# Redesigning a minibinder for a nuclear transport factor 2 family protein

The target is a nuclear transport factor 2 family protein from Pseudomonadota.

Target sequence: MQIQNHSDAVLIRTARAAQTAAIATGDFQAVASFWTEDITVRRALGQAVQGVKEALAALQPDDASVVPLVYQRETESVDVSADGLLAFEVGRWVGHPGEVQASPVIGGRYAAQWVKQDGRWRIRAEIFVALGKT

Starting binder: NEEEEEDEELEKIVEFLEEIFEEQAKLADKMLKVLKSGGTLEDLEKVDKEFEKYDKMVEEFKKRMNDLAYNLTVGDKEKLKYKFLKKLEKRFQ

This is the structural model for those sequences.
Amino acid sequence: MQIQNHSDAVLIRTARAAQTAAIATGDFQAVASFWTEDITVRRALGQAVQGVKEALAALQPDDASVVPLVYQRETESVDVSADGLLAFEVGRWVGHPGEVQASPVIGGRYAAQWVKQDGRWRIRAEIFVALGKT
Amino acid sequence: NEEEEEDEELEKIVEFLEEIFEEQAKLADKMLKVLKSGGTLEDLEKVDKEFEKYDKMVEEFKKRMNDLAYNLTVGDKEKLKYKFLKKLEKRFQ
């Protein structure tokens, strides 16, 4: 049980990193592969989105007056349920103007619920919060 | 002058954005509880309805930014966006 949950936590960290890389390269089919069909995202600045179509649209600028930011996300912790079918991730996120090499201008924390479907971990829900704290 | 007026309005908009994030933080604990407990889509929708005030604040923020950018050239819009990002960086970094 603990060995399997440790392995699942590693798989989830890897999946988060892979999705983050896919976002950075604009591989939106890969990005969507990490979501459930009914994904819910509560954005740090923006309305909640429901489903893959809305979630993909939210990754692109939706307002010409808002400067595009490139987001980076990093997992801090993953807690896997005893049955190995549900997980809770907490992490940090930052937004960079233009490129990830530029200094971040905003950041905060996020939390996500992952579900295991057919042996694959997918995000079912997540919330991003902008924080001025450490 | 006009540049100082723009800067003052932009500062007020960034202060408003900070209020938006504070409102979001108040609701974040409820969302975290649902996510951590394995809550259903229906549970998430209940908490999401409590974001109505936050959503309205976000729309007001967008309107204020658009109003400030109204009638600006492309070059002046880019300057405004840069100033916004610098002010944001100052308040959150």

All structures and effects described here are computed predictions, untested by experiment.

## The first helix and the target's sheet

Under the binder mutations Leu35 to Tyr, Asp48 to Arg and Lys81 to Leu, the predicted interface becomes far weaker. Leu35, on the first helix, normally rests against target Phe88, Ala111, Gln113 and Ala125, while Asp48 forms a salt bridge with target Arg42. The mutant has no reliable placement, perhaps because tyrosine crowds the sheet or the two arginines repel.

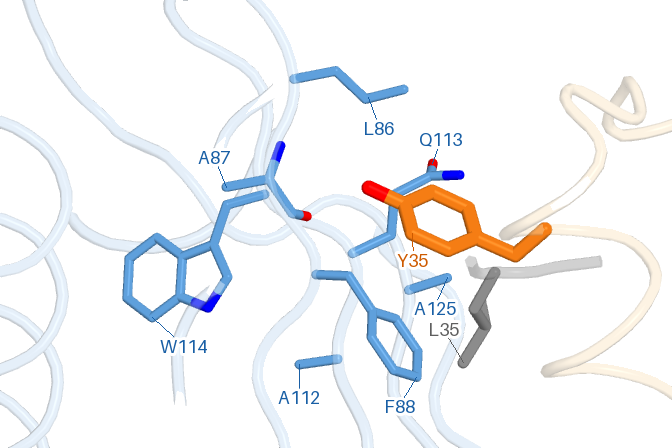
Leu35 to Tyr near target Phe88, Gln113 and Ala125, with the old side chain gray, the new one orange and target residues blue. Dashes in these pictures mark polar contacts in a single prediction; only those that persist from model to model count as bonds in the text.

With Ala28 to Gly and Val34 to Phe, predicted affinity falls sharply, and the binder's position becomes uncertain. Ala28 only grazes target Ile127 and Val129, as Val34 does target Gln113. Such light contacts explain little, though glycine could loosen the helix and phenylalanine may not fit.

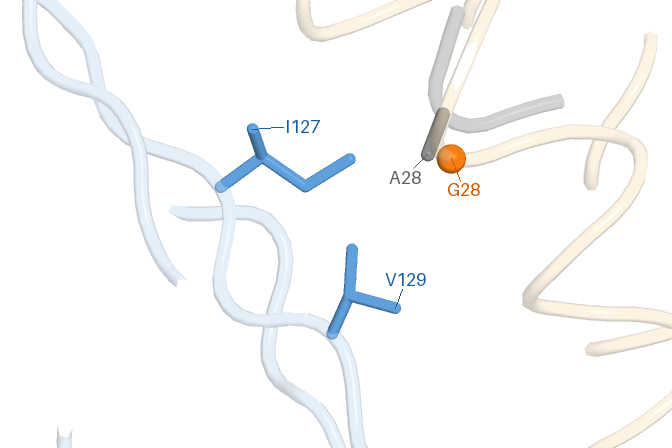
Ala28 to Gly beside target Ile127 and Val129.

The mutant combining Gln24 to Ile, Leu35 to Ile and Met65 to Arg is predicted to bind far worse, with no dependable binding mode. Gln24 hydrogen-bonds to the target backbone at Arg43 and Phe128, which an isoleucine side chain cannot do. Ile35 also branches closer to the helix than leucine, while Met65 had little contact to lose.

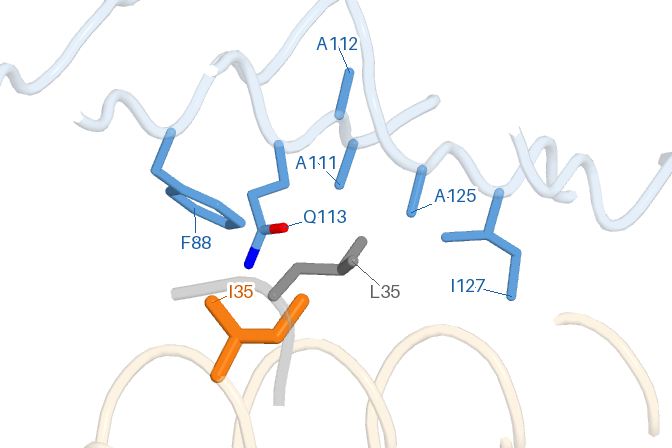
Leu35 to Ile among target Phe88, Ala111 and Ile127.

Under Leu17 to Phe, Leu35 to Val and Asp55 to Ile, the modelled interface weakens greatly and no clear arrangement emerges. Leu17 originally leans on target Leu45. Valine shortens the reach toward the sheet, and Ile55 cannot replace aspartate's salt bridge to target Arg42. Any of these could matter.

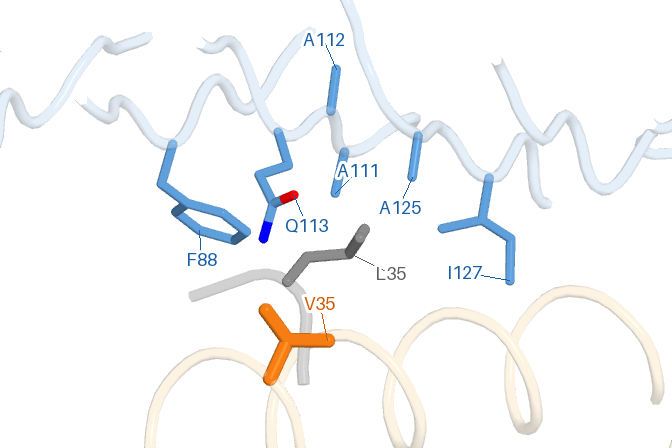
Leu35 to Val facing target Phe88, Ala111 and Ala125.

With Leu35 to Phe, Asp48 to Arg and Lys81 to Leu, expected affinity drops steeply. This is the first mutant without tyrosine's hydroxyl, and it again lacks a convincing placement. The hydroxyl alone is therefore unlikely to be the trouble, leaving the ring and the shared mutations as suspects.

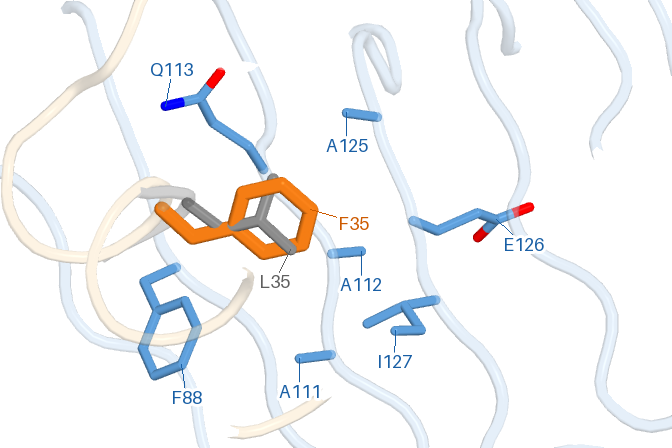
Leu35 to Phe near target Phe88, Gln113 and Ile127.

The mutant with Phe21 to Ile, Leu35 to Asp and Glu59 to Leu is dropped, with far worse predicted binding and no settled position. Phe21 normally covers target Ile106 and Ala130, and Glu59 hydrogen-bonds to target Gln47. Aspartate would put a charge against a largely nonpolar patch, which is usually costly.

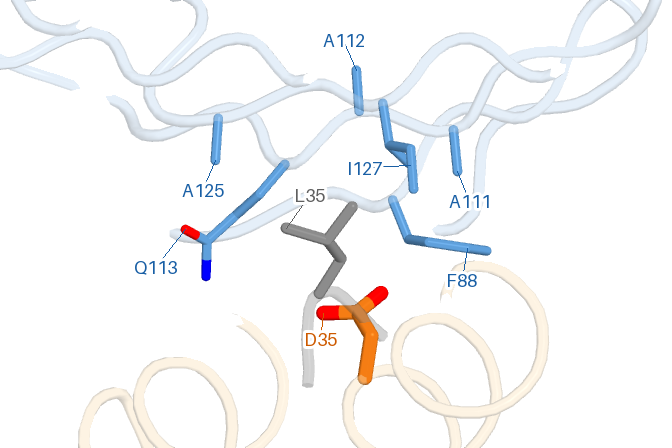
Leu35 to Asp beside target Phe88, Ala111 and Ala125.

## The second and third helices

Under Leu17 to Gln, Asn66 to Arg and Leu88 to Ile, the predicted interface is about as strong as before. Arg66 trades a hydrogen bond with target Ser65 for a salt bridge with target Asp63, but Gln17 and Ile88 now merely brush target Leu45 and Ile106, respectively. Gains and losses may cancel, and the starting binder remains the best design so far.

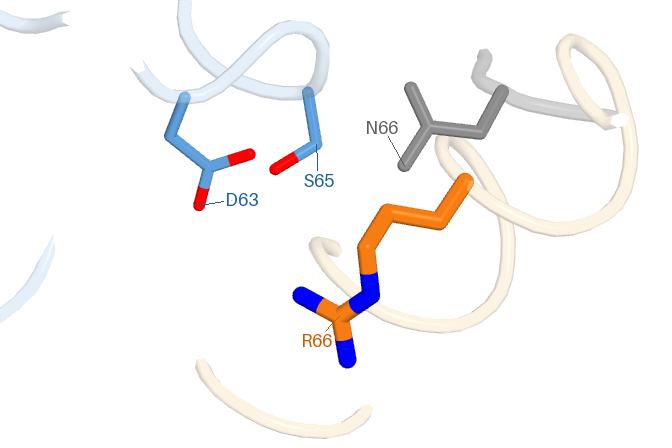
Asn66 to Arg near target Asp63 and Ser65.

With Lys36 to Ile and Lys81 to Met, computed affinity falls a long way, and the binder cannot be placed reliably. Lys36 normally lies against target Phe88, while Lys81 touches target Val67 and hydrogen-bonds to the backbone of target Ala64. Methionine keeps the length but lacks the amino group, so a more hydrophobic residue need not be an upgrade.

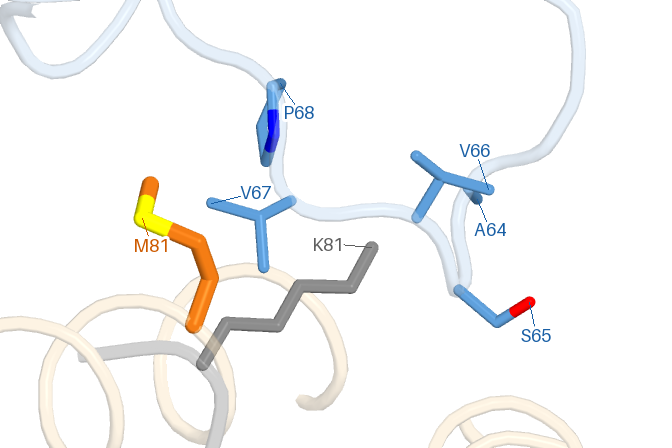
Lys81 to Met along target Ala64 to Pro68.

The mutant carrying Asp48 to Gln and Gln93 to Leu is a keeper, predicted to bind better. Gln48 replaces the salt bridge to target Arg42 with a hydrogen bond, and binder Met31 now reaches that arginine too. At the binder's tail, Leu93 extends a light contact with target Pro104 and Val105 to Ile106 and Gly107, a stretch that plausibly suits a nonpolar side chain. Neither mutation earns sole credit, and both enter the best design so far.

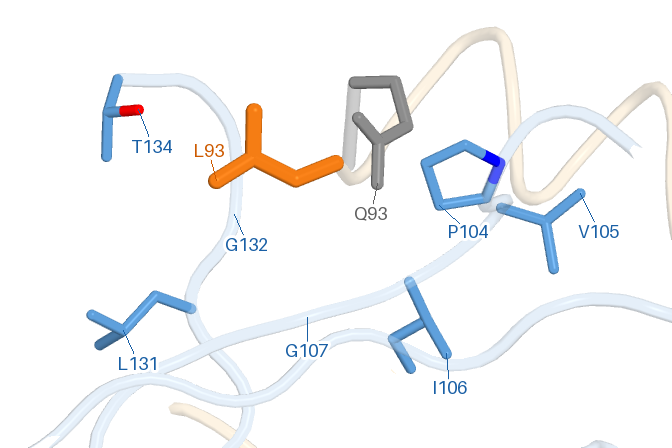
Gln93 to Leu beside target Pro104, Val105, Ile106 and Gly107.

## The tail and the turn after the first helix

Under Leu35 to Tyr and Leu93 back to Gln, the modelled interface becomes much weaker, leaving the binder's position unresolved. The starting binder docks with Gln93, so suspicion falls mainly on tyrosine displacing leucine from target Phe88 and Ala111, this time without Arg48 or Leu81.

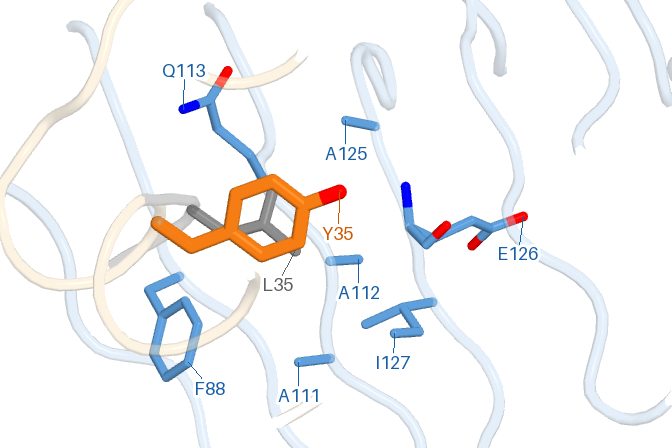
Leu35 to Tyr against target Phe88, Ala111 and Gln113.

With Gly38 to Asn, Asp55 to Glu and Leu93 to Gln, predicted affinity plunges and no trustworthy complex forms. Gly38 sits in a turn skimming target Leu86, Gln113 and Arg124, where a side chain may be awkward. Glu55 keeps the charge that pairs with target Arg42 but extends it farther, and the tail gives up its nonpolar side chain.

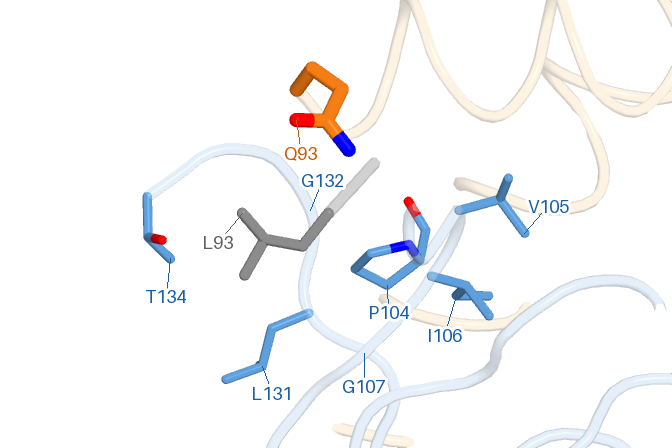
Leu93 to Gln near target Pro104, Val105 and Ile106.

The Val34 to Ser and Gly39 to Tyr mutant is predicted to bind far worse, again without a clear placement. Val34 makes little contact, but the backbone of Gly39 hydrogen-bonds to target Gln113 and Arg124. Glycine allows backbone angles that other residues resist, so tyrosine may distort this turn.

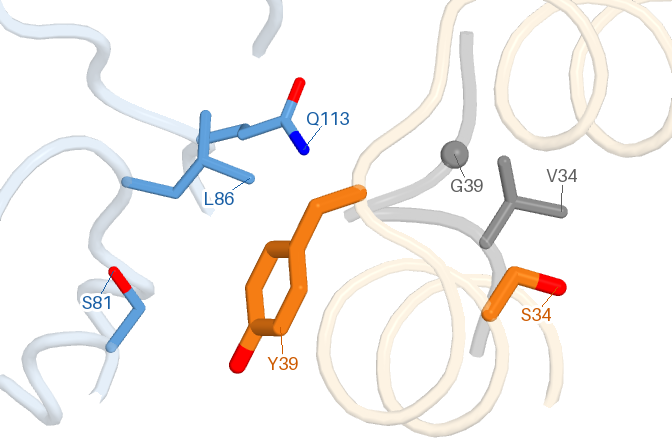
Gly39 to Tyr and Val34 to Ser near target Leu86 and Gln113.

## Around target Arg42 and the neighboring sheet

Under Gln24 to Asp, Leu35 to Met and Tyr54 to Ala, the predicted interface weakens, although the binder still docks. Asp24 gains a salt bridge to target Arg42 and a hydrogen bond to the backbone of target Ala130, but loses glutamine's bonds to target Arg43, Ala44 and Phe128. Met35 stays on target Phe88 and Ala111 while letting go of Gln113 and Ala125. Ala54 loses tyrosine's bond to target Ala44. The new charge pair apparently cannot compensate.

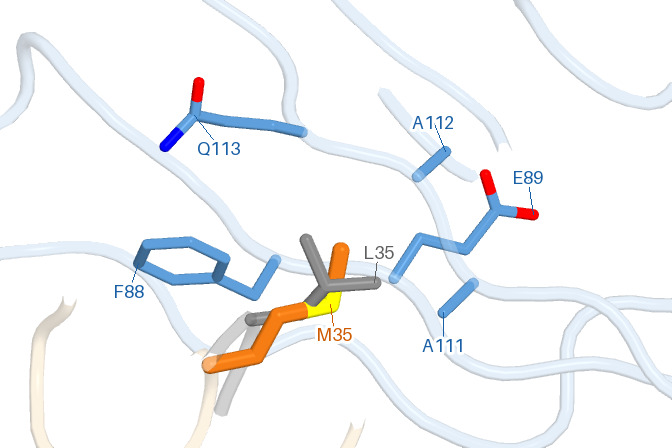
Leu35 to Met beside target Phe88, Ala111 and Ala112.

With Leu35 to His, Lys36 to Trp and Tyr54 to Met, expected affinity falls heavily and the docking becomes unreliable. Two rings, one quite polar, replace the flexible side chains lying on target Phe88 and may crowd it. Met54 also cannot make tyrosine's hydrogen bond to target Ala44.

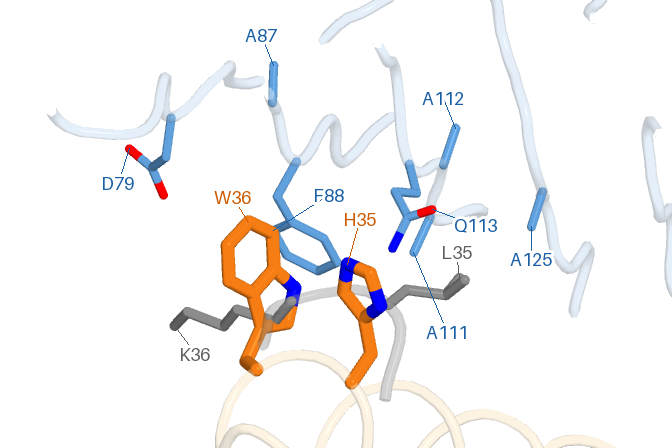
Leu35 to His and Lys36 to Trp around target Phe88, Ala111 and Gln113.

The mutant with Glu45 to Asn, Tyr54 to Leu and Glu89 to Lys is predicted to bind better. Lys89 settles against target Val105, which glutamate only grazed. Leu54 gives up the bond to target Ala44, so that bond appears dispensable, and position 45 has no lasting contact before or after. Elsewhere, binder Leu35, Leu44 and Gln48 gain packing against target Ala112, Ala125 and Arg42, respectively, which may explain the improvement. All three mutations join the best design so far.

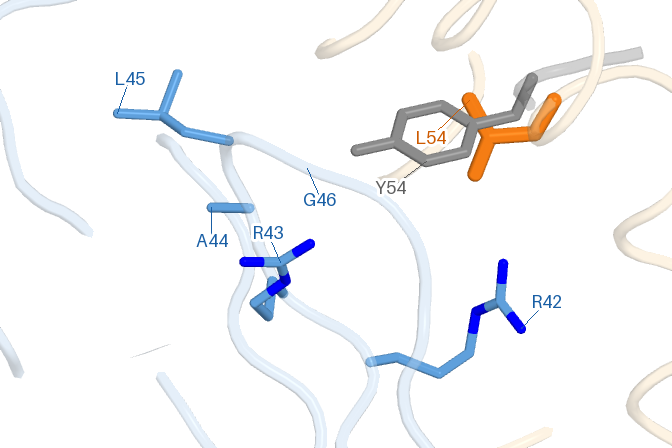
Tyr54 to Leu beside the target stretch from Arg42 to Gly46.

Under Gln24 to Glu and Leu41 to Lys, the computed interface becomes far weaker. Glu24 keeps the contact with target Val129 and the backbone bond to target Ala130, but loses the bond to target Ala44. Unlike glutamine, charged glutamate cannot donate a hydrogen bond, and it is costly to bury. Lys41 only brushes target Asp38 and Gln50, though it could share the blame.

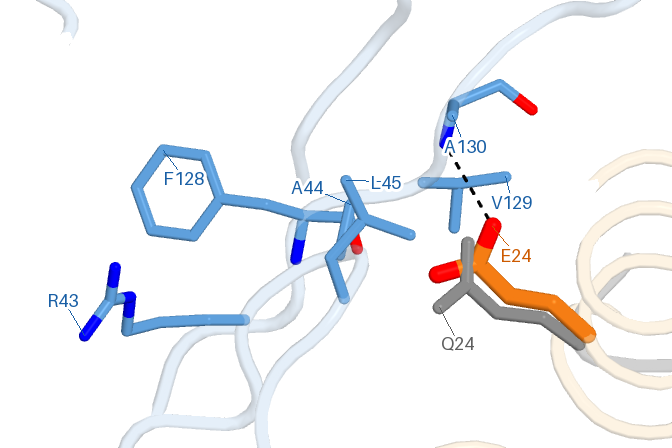
Gln24 to Glu among target Ala44, Val129 and Ala130.

With Ala25 to Ser, Asp55 to Asn and Leu88 to Val, predicted affinity falls substantially. Asn55 still hydrogen-bonds to target Arg42 but forfeits the salt bridge, and the shorter Val88 no longer reaches target Ile106. Ser25, like alanine, has no steady partner. The packing just gained by binder Leu35, Leu44 and Gln48 also disappears, suggesting a wider loosening.

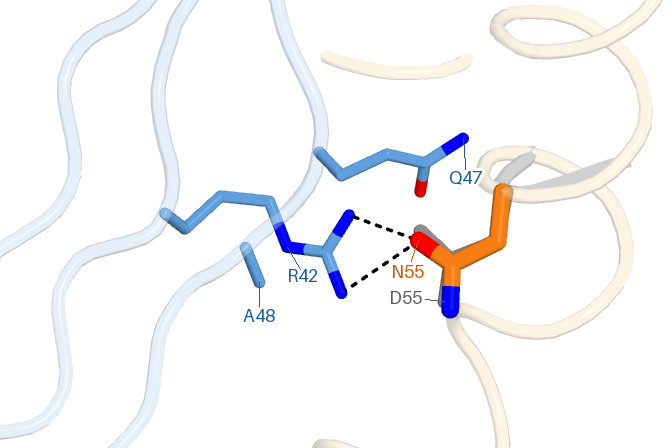
Asp55 to Asn near target Arg42 and Gln47.

## The rim of the interface

The mutant with Ala25 to Ile, Leu85 to Tyr and Phe92 to Glu brings neither gain nor loss in predicted binding and is set aside. Ile25 reaches target Leu131. Tyr85 keeps leucine's contacts with target Val67 and Val105, adds Leu69 and Pro97, and hydrogen-bonds to the backbone of Pro68. However, Glu92 abandons phenylalanine's contact with target Ile106, and binder Gln24 loses its hold on target Val129 and Ala130, perhaps offsetting those additions.

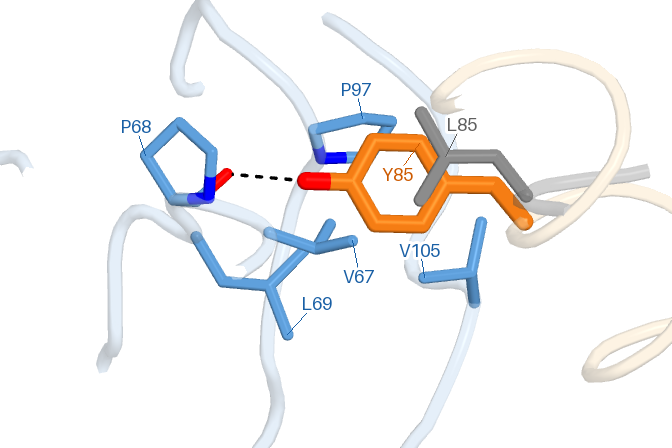
Leu85 to Tyr among target Val67, Pro68, Leu69, Pro97 and Val105.

Under Asp29 to Glu, Glu59 to Lys and Phe84 to Tyr, the predicted interface becomes stronger, and all three are kept. Lys59 still lies against target Gln47 but lacks glutamate's hydrogen bond, while positions 29 and 84 make no lasting target contact in either form. The contacts do not explain this gain.

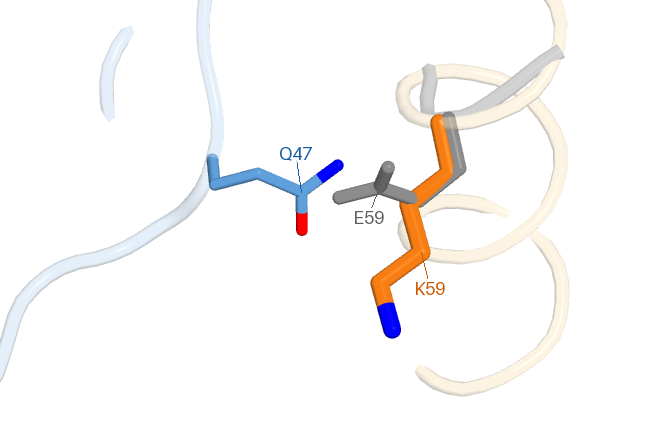
Glu59 to Lys beside target Gln47.

## The whole interface

This last mutant is the best overall and is predicted to bind far better than the starting binder, with a confidently modelled interface. It carries Glu29, Asn45, Gln48, Leu54, Lys59, Tyr84, Lys89 and Leu93.

Final binder: NEEEEEDEELEKIVEFLEEIFEEQAKLAEKMLKVLKSGGTLEDLNKVQKEFEKLDKMVKEFKKRMNDLAYNLTVGDKEKLKYKYLKKLKKRFL

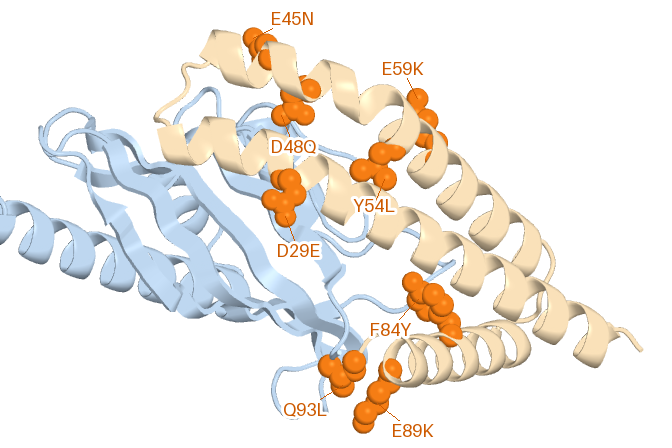
The final complex, with the target pale blue, the binder pale orange and the mutated side chains as orange spheres.

Because the mutations come in groups, the lessons for single positions are inferences. On the first helix, the predictions favor leucine at 35 against target Phe88 and Ala111, as every mutant replacing it fares worse. They also favor phenylalanine at 21 over target Leu45, Ile106 and Ala130, a neutral glutamine at 24 to bond with the target backbone, and glycines in the turn at 38 and 39.

On the second helix, the favored partners for target Arg42 are aspartate at 55 and glutamine at 48, with Met31 and Phe51 of the binder packed alongside. Along the third helix and tail, the target's Val67, Val105 and Ile106 appear to want long or nonpolar side chains, supplied by binder Lys81, Leu85, Lys89, Phe92 and Leu93.

The predictions argue against rings, charge or branching close to the backbone at 35, acids at 24, arginine at 48 and replacing the aspartate at 55. They also caution against chasing an extra salt bridge or hydrogen bond at the expense of existing packing.